The site on YtzH-like protein poses a mixed chemical problem. Its helices present a patch of leucine, isoleucine, valine and phenylalanine among polar and charged side chains, so a binder must cover the greasy surface while giving partners to any polar groups it shields from water.

Target sequence: MQDLVQKYEQTVSEEDQLIRSIQTCEEVITLLVDFIYAQNQDCQAEIIREAIEAIHQTESRLRGNLLHTRIEKTLLSAQMKKYIPPVLTS

Starting design, a helical minibinder of 74 residues: NDNREKYRKQLGILRTAYKNLRDAKKKVEKALEKNEDDEEAAAALEFIISKISDLLDQVVEAIIKLLEKIEEDQ

Modelled complex:
Amino acid sequence: MQDLVQKYEQTVSEEDQLIRSIQTCEEVITLLVDFIYAQNQDCQAEIIREAIEAIHQTESRLRGNLLHTRIEKTLLSAQMKKYIPPVLTS
Amino acid sequence: NDNREKYRKQLGILRTAYKNLRDAKKKVEKALEKNEDDEEAAAALEFIISKISDLLDQVVEAIIKLLEKIEEDQ
């Protein structure tokens, strides 16, 4: 039981870290788009678009890990519920 | 189930994320070099670079935690 609780808490921590990382990816993309809009130089726009694409790919991969982490969290929660003995009613 | 395959898949995703963020950082650094004379543009690009550096740190931390899980399962 104590090992399951520790693994659950670690998984929640990982979930929180992934959420923050994804939010930062979205913030960076917004900042880069704003920079392109403010600039009137086409050659720099190409470099910034490539950066946006790389960050977008990173966000997509982090969202895949987030899904996996949420599934693990759900399975650990179910395992923890199994350690409550069933009450037999006779 | 098979925790080793699950952890290796997650590790691969994080390694790819690290490489993509590093490449994005390099591209923004190139844009900063071309805008050093524009104080407002340079400040904006430096802020963006700082945020990408924060992401790189978070991915490294996640990689380290995942490696610890792999060692604990052996």

All structures and outcomes here are computed predictions, and real binding may differ. Each variant is built on the best design so far, called the reference, and its replacements are kept only if it improves on that design.

## Variant 1: Ala17Leu

Ala17, in the binder's first helix, only grazes target Thr58 and Arg61. If Ala17Leu is introduced, binding is predicted to weaken greatly. The variant has no reliable pose, so its contacts cannot be read, but a branched leucine may be too bulky for this gap.

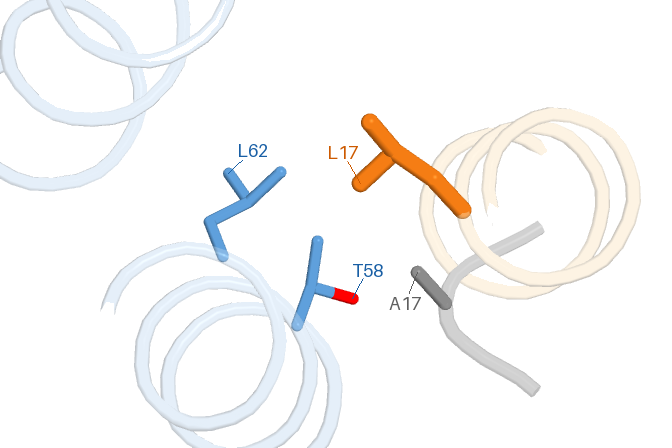
Ala17Leu near target Thr58 and Leu62, with the old side chain gray, the new one orange and target residues blue. These views use one predicted model apiece and draw its polar contacts as dashes; the description keeps to bonds found in a majority of the models.

## Variant 2: Ile52Met

Ile52, in the binder's second helix, rests against target Val28 and Ile55. Our model suggests that Ile52Met hinders recognition of the target. The binder can no longer be placed with confidence. Perhaps the stiff, compact isoleucine fits between these hydrophobic residues better than a flexible methionine.

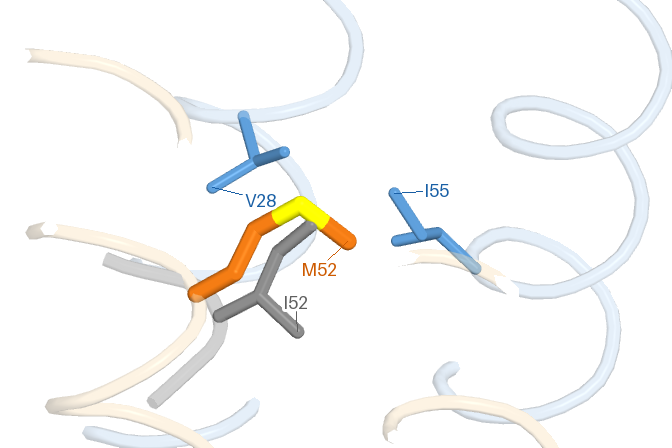
Ile52Met beside target Val28 and Ile55.

## Variant 3: Ala17Met

Ala17Met puts a long, unbranched chain where alanine brushes target Thr58 and Arg61. Afterward, the binder is expected to hold on more loosely than the reference does. Met17 meets target Thr58, Arg61 and Leu62, but binder Gln10 and Asn20 lose contact with target His68 and Ala54, respectively. Extra bulk here probably props the surfaces apart.

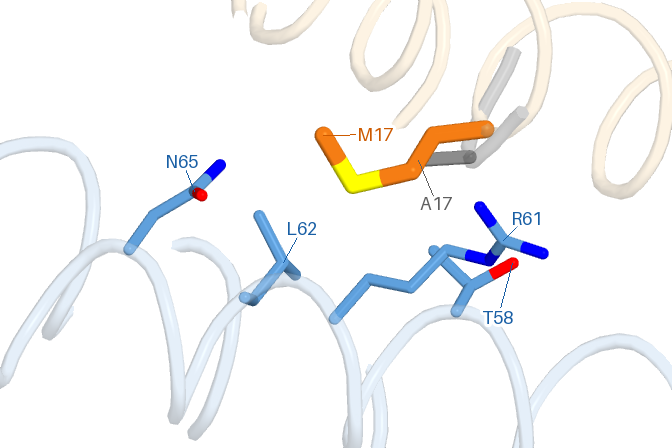
Ala17Met among target Thr58, Arg61, Leu62 and Asn65.

## Variant 4: Lys65Ala

Binder Lys65, on the second helix, just reaches target Ser13 and Gln17. There is reason to expect that Lys65Ala makes binding weaker. The alanine has only a glancing contact with target Glu14, and such faint contacts do not explain the loss.

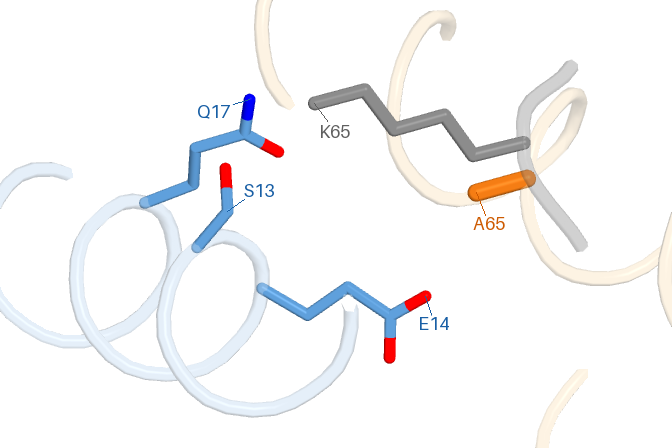
Lys65Ala near target Ser13, Glu14 and Gln17.

## Variant 5: Asn20Asp and Asp23Lys

In the binder's first helix, Asn20 lies against target Ala54, while Asp23 has no lasting contact with the target. Carrying Asn20Asp and Asp23Lys, the binder forms a predicted interaction far stronger than that of the reference, and becomes the new reference.

Asp20 makes a salt bridge with target Arg61, and binder Ala17 settles against the same arginine. Lys23 finds no partner on the target. The new charge pair is a plausible cause, but this variant cannot separate the two replacements.

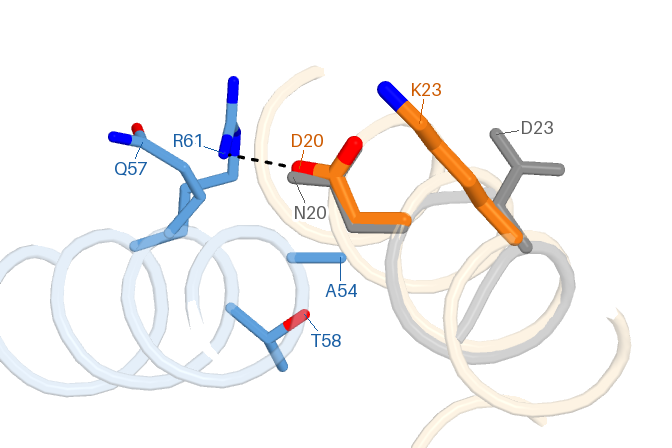
Asn20Asp and Asp23Lys with target Ala54, Gln57, Thr58 and Arg61.

## Variant 6: Ile48Met

Binder Ile48 covers target Leu31 and Leu32 from the second helix. The Ile48Met variant's modelled grip is looser than before. Met48 keeps both contacts and adds target Phe35, while binder Lys51 gains target Val28. The wider reach may not repay the cost of immobilizing a flexible chain.

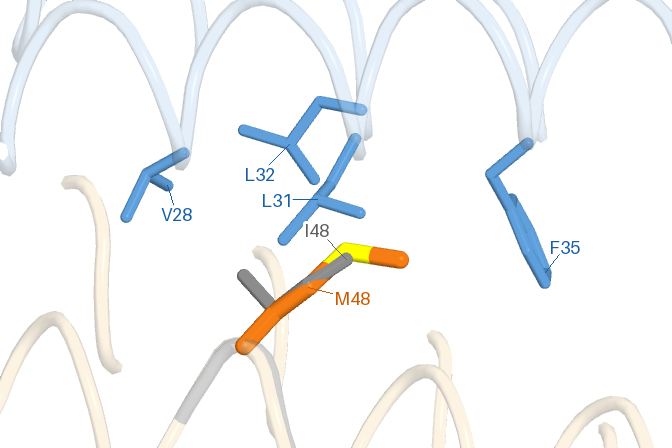
Ile48Met with target Val28, Leu31, Leu32 and Phe35.

## Variant 7: Lys27Ile

Binder Lys27, in the first helix, lies along target Glu50 and Ala51 and forms a salt bridge with the glutamate. With Lys27Ile, binding is predicted to improve, and the replacement is kept. Ile27 gives up the bridge but retains both neighbors and adds target Ile47, while binder Ala17 eases off target Arg61. Burying hydrophobic surface is probably worth more here than a charge pair competing with water.

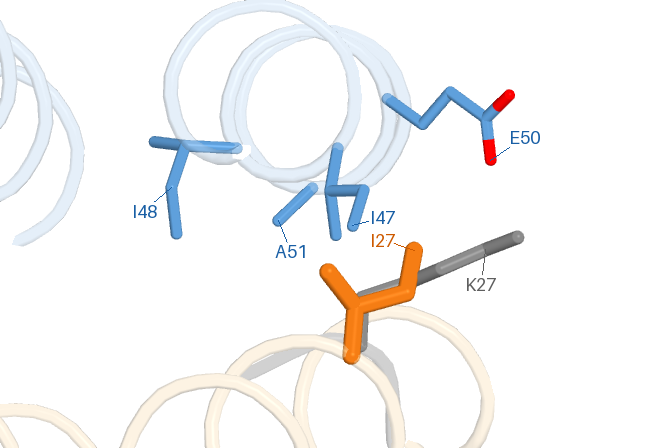
Lys27Ile beside target Ile47, Ile48, Glu50 and Ala51.

## Variant 8: Asn35Tyr

Asn35, at the end of the binder's first helix, hydrogen-bonds to target Gln44. The model suggests that Asn35Tyr impairs recognition. The ring lies against target Phe35, Gln39 and Gln44, but the hydrogen bond is gone, and in this reference the added packing apparently falls short of replacing it.

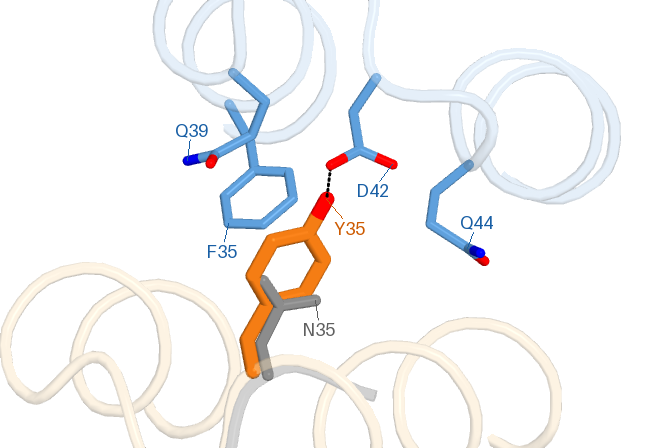
Asn35Tyr near target Phe35, Gln39, Asp42 and Gln44.

## Variant 9: Ala17Leu and Ala41Tyr

Binder Ala17 skims target Thr58 and Arg61, and binder Ala41, early in the second helix, sits against target Phe35. After Ala17Leu and Ala41Tyr, the binder is expected to hold on far more loosely than the reference does. No dependable pose emerges. Leu17 was already damaging alone, so the tyrosine's share is unknown.

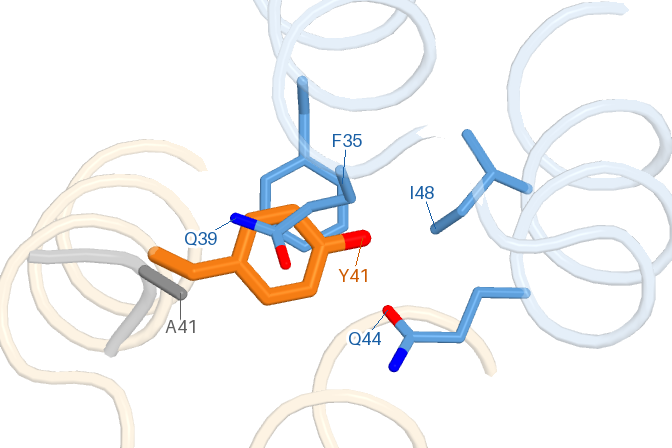
Ala41Tyr, with the variant laid onto the earlier design's pose, near target Phe35, Gln39, Gln44 and Ile48.

## Variant 10: Leu45Tyr

One turn along the second helix, binder Leu45 also leans on target Phe35. There is reason to expect that Leu45Tyr makes binding much weaker. Tyr45 still touches Phe35 and also reaches target Ile48. Its rigid ring and polar hydroxyl may fit this greasy spot poorly, although the contacts alone reveal no fault.

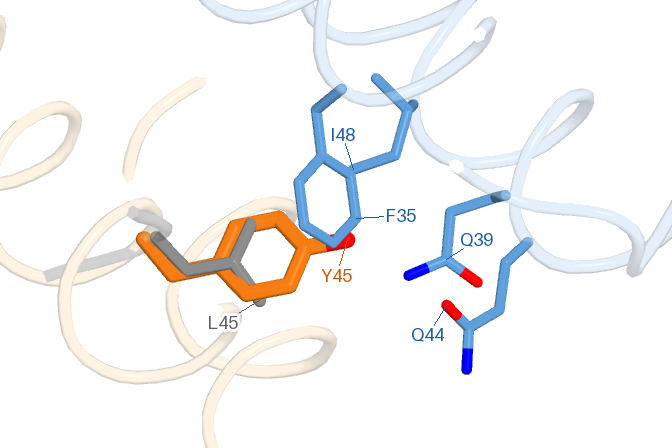
Leu45Tyr with target Phe35, Gln39, Gln44 and Ile48.

## Variant 11: Tyr7His

Tyr7, near the start of the binder's first helix, makes no consistent contact with the target. Carrying Tyr7His, the binder forms a computed interaction that roughly matches that of the reference. Histidine is equally uninvolved, which probably explains the indifference, and Tyr7 stays.

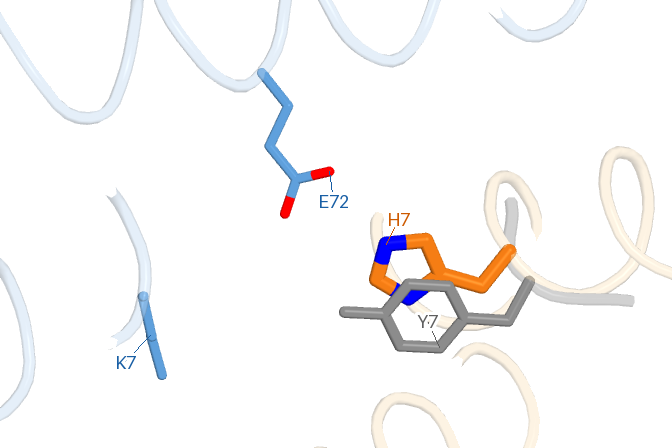
Tyr7His with target Lys7 and Glu72.

## Variant 12: Ala41Trp

Ala41Trp puts the largest side chain where a methyl group meets target Phe35. This variant's predicted grip is far looser than before. Trp41 touches target Phe35 and Ala38, but binder Ile52 parts from target Ile55. The indole may act as a wedge that disturbs packing farther along the helix.

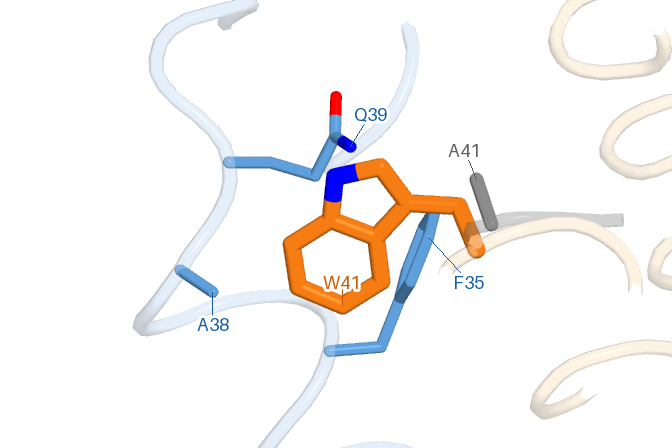
Ala41Trp beside target Phe35, Ala38 and Gln39.

## Variant 13: Gln10Ala

In the reference, Gln10 of the binder's first helix makes only light contact with target Asn65 and His68. If Gln10Ala is introduced, binding is expected to weaken sharply. Ala10 loses touch with the target, and the distant binder residues Ala41 and Ile52 leave target Phe35 and Ile55, respectively. The glutamine may help seat the whole binder.

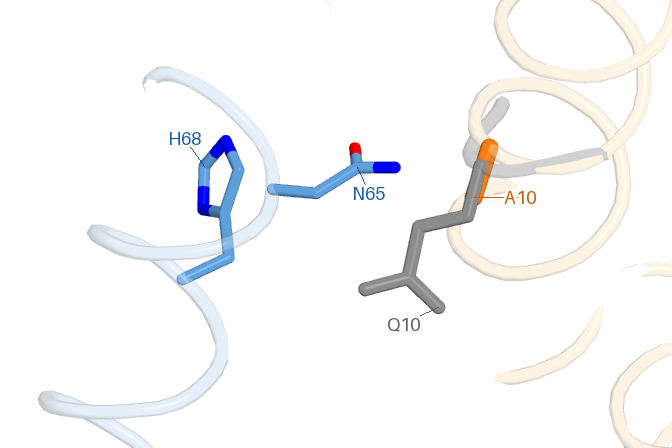
Gln10Ala opposite target Asn65 and His68.

## Variant 14: Asp20Asn

Binder Asp20 touches target Ala54 and pairs with target Arg61, and Asp20Asn removes its charge while leaving binder Lys23 in place. Our model suggests that this severely hinders recognition. Asn20 keeps the Ala54 contact but loses the salt bridge. Since the two side chains are nearly the same shape, the negative charge is likely what matters.

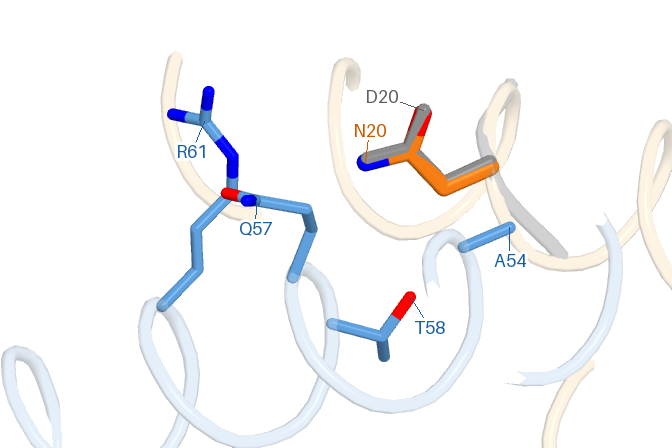
Asp20Asn with target Ala54, Gln57, Thr58 and Arg61.

## Variant 15: Ile13Asn

Binder Ile13, in the first helix, rests on target Arg61. After Ile13Asn, the binder is predicted to hold on more tightly than the reference does, and takes its place.

Asn13 both packs against and hydrogen-bonds to target Arg61 and Asn65, and binder Gln10 gains a backbone hydrogen bond with Asn65. An amide probably satisfies these polar groups as a hydrocarbon cannot. Binder Asp20 loses its salt bridge to Arg61, so that pairing appears dispensable in this arrangement.

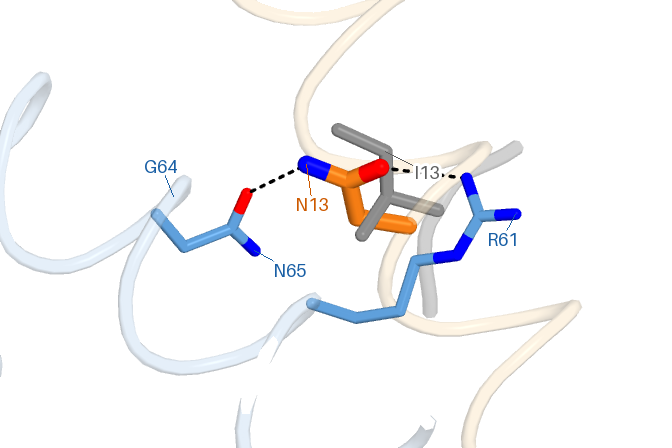
Ile13Asn beside target Arg61, Gly64 and Asn65.

## Variant 16: Lys51Leu and Gln58Tyr

On the second helix, binder Lys51 touches target Thr24 and forms a salt bridge with target Glu27, while binder Gln58 hydrogen-bonds to target Gln17 and Ser21. Together, Lys51Leu and Gln58Tyr are expected to make binding neither stronger nor weaker, and neither is kept.

Leu51 contacts target Thr24, Glu27 and Val28, and Tyr58 covers target Gln17, Leu18 and Ser21. The old polar bonds vanish, as does the bridge from binder Lys69 to target Glu72. Gains and losses may cancel.

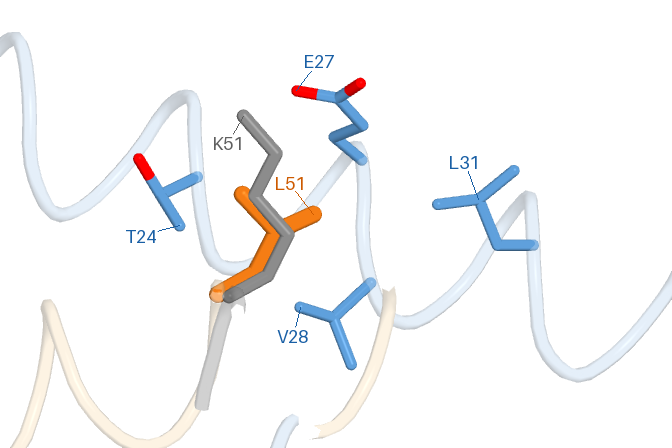
Lys51Leu among target Thr24, Glu27, Val28 and Leu31.

## Variant 17: Asn35Tyr

Asn35Tyr now enters a reference containing Asn13, where binder Asn35 still hydrogen-bonds to target Gln44. The modelled interaction about matches that of the reference, so Asn35 stays. Tyrosine again trades the bond for packing against target Phe35, Gln39 and Gln44. The trade seems at best even, and these contacts do not explain why it costs less this time.

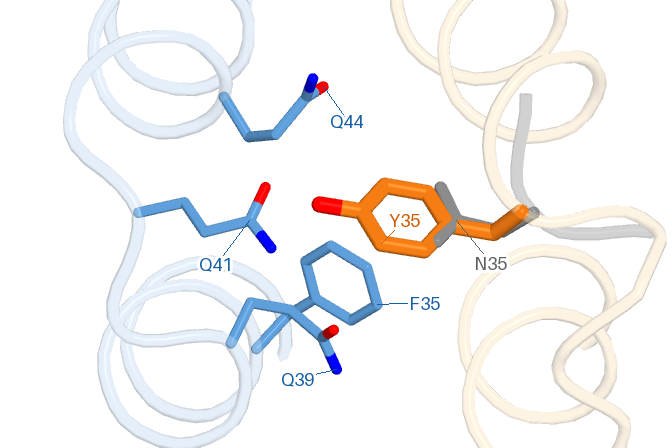
Asn35Tyr near target Phe35, Gln39, Gln41 and Gln44.

## Variant 18: Lys6Glu

Binder Lys6, early in the first helix, is in marginal contact with target Glu72. The Lys6Glu variant's predicted grip is no tighter or looser than before, and Lys6 remains. Glu6 touches and hydrogen-bonds to target His68, while binder Gln10 loses its contact with that histidine, so one partner may simply substitute for another.

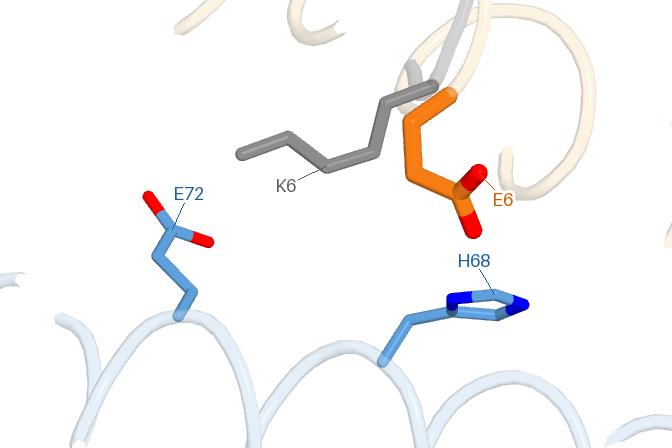
Lys6Glu with target His68 and Glu72.

## The resulting design

The best design carries Ile13Asn, Asn20Asp, Asp23Lys and Lys27Ile. Its interface is confidently modelled, and its predicted binding is far better than that of the starting design.

Final sequence: NDNREKYRKQLGNLRTAYKDLRKAKKIVEKALEKNEDDEEAAAALEFIISKISDLLDQVVEAIIKLLEKIEEDQ

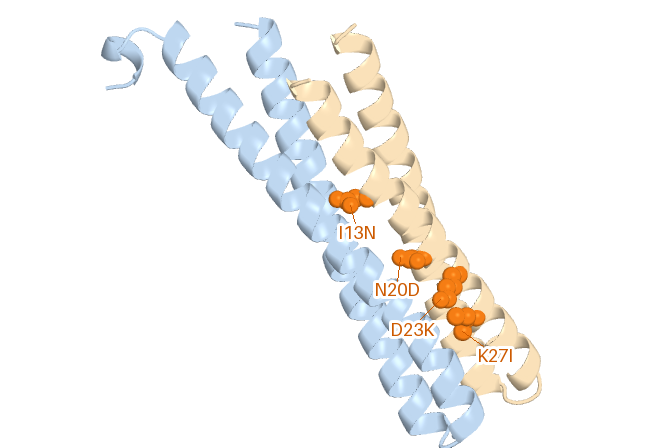
The whole final complex, with the target pale blue, the binder pale orange and side chains that differ from the start as orange spheres.

Over the target's hydrophobic patch, the predictions favor branched aliphatic side chains on the binder: Leu45 against target Phe35, Ile48 against Leu31 and Leu32, Ile52 against Val28 and Ile55, and Ile27 beside Ile47 and Ala51. Around target Arg61, Asn65 and His68, they favor amides at binder positions 10 and 13. They also favor aspartate at 20, although it was not retested once Asn13 was present.

Binder positions 17 and 41 fare best as alanine. The predictions argue against bulk there, methionine at 48 or 52, tyrosine at 45, and trimming Gln10 or Lys65 to alanine. Trading polar bonds for packing brings no predicted gain at 35, or at 51 and 58 together, so a replacement is better judged by its fit and its effect on the rest of the interface than by how much of the target it touches.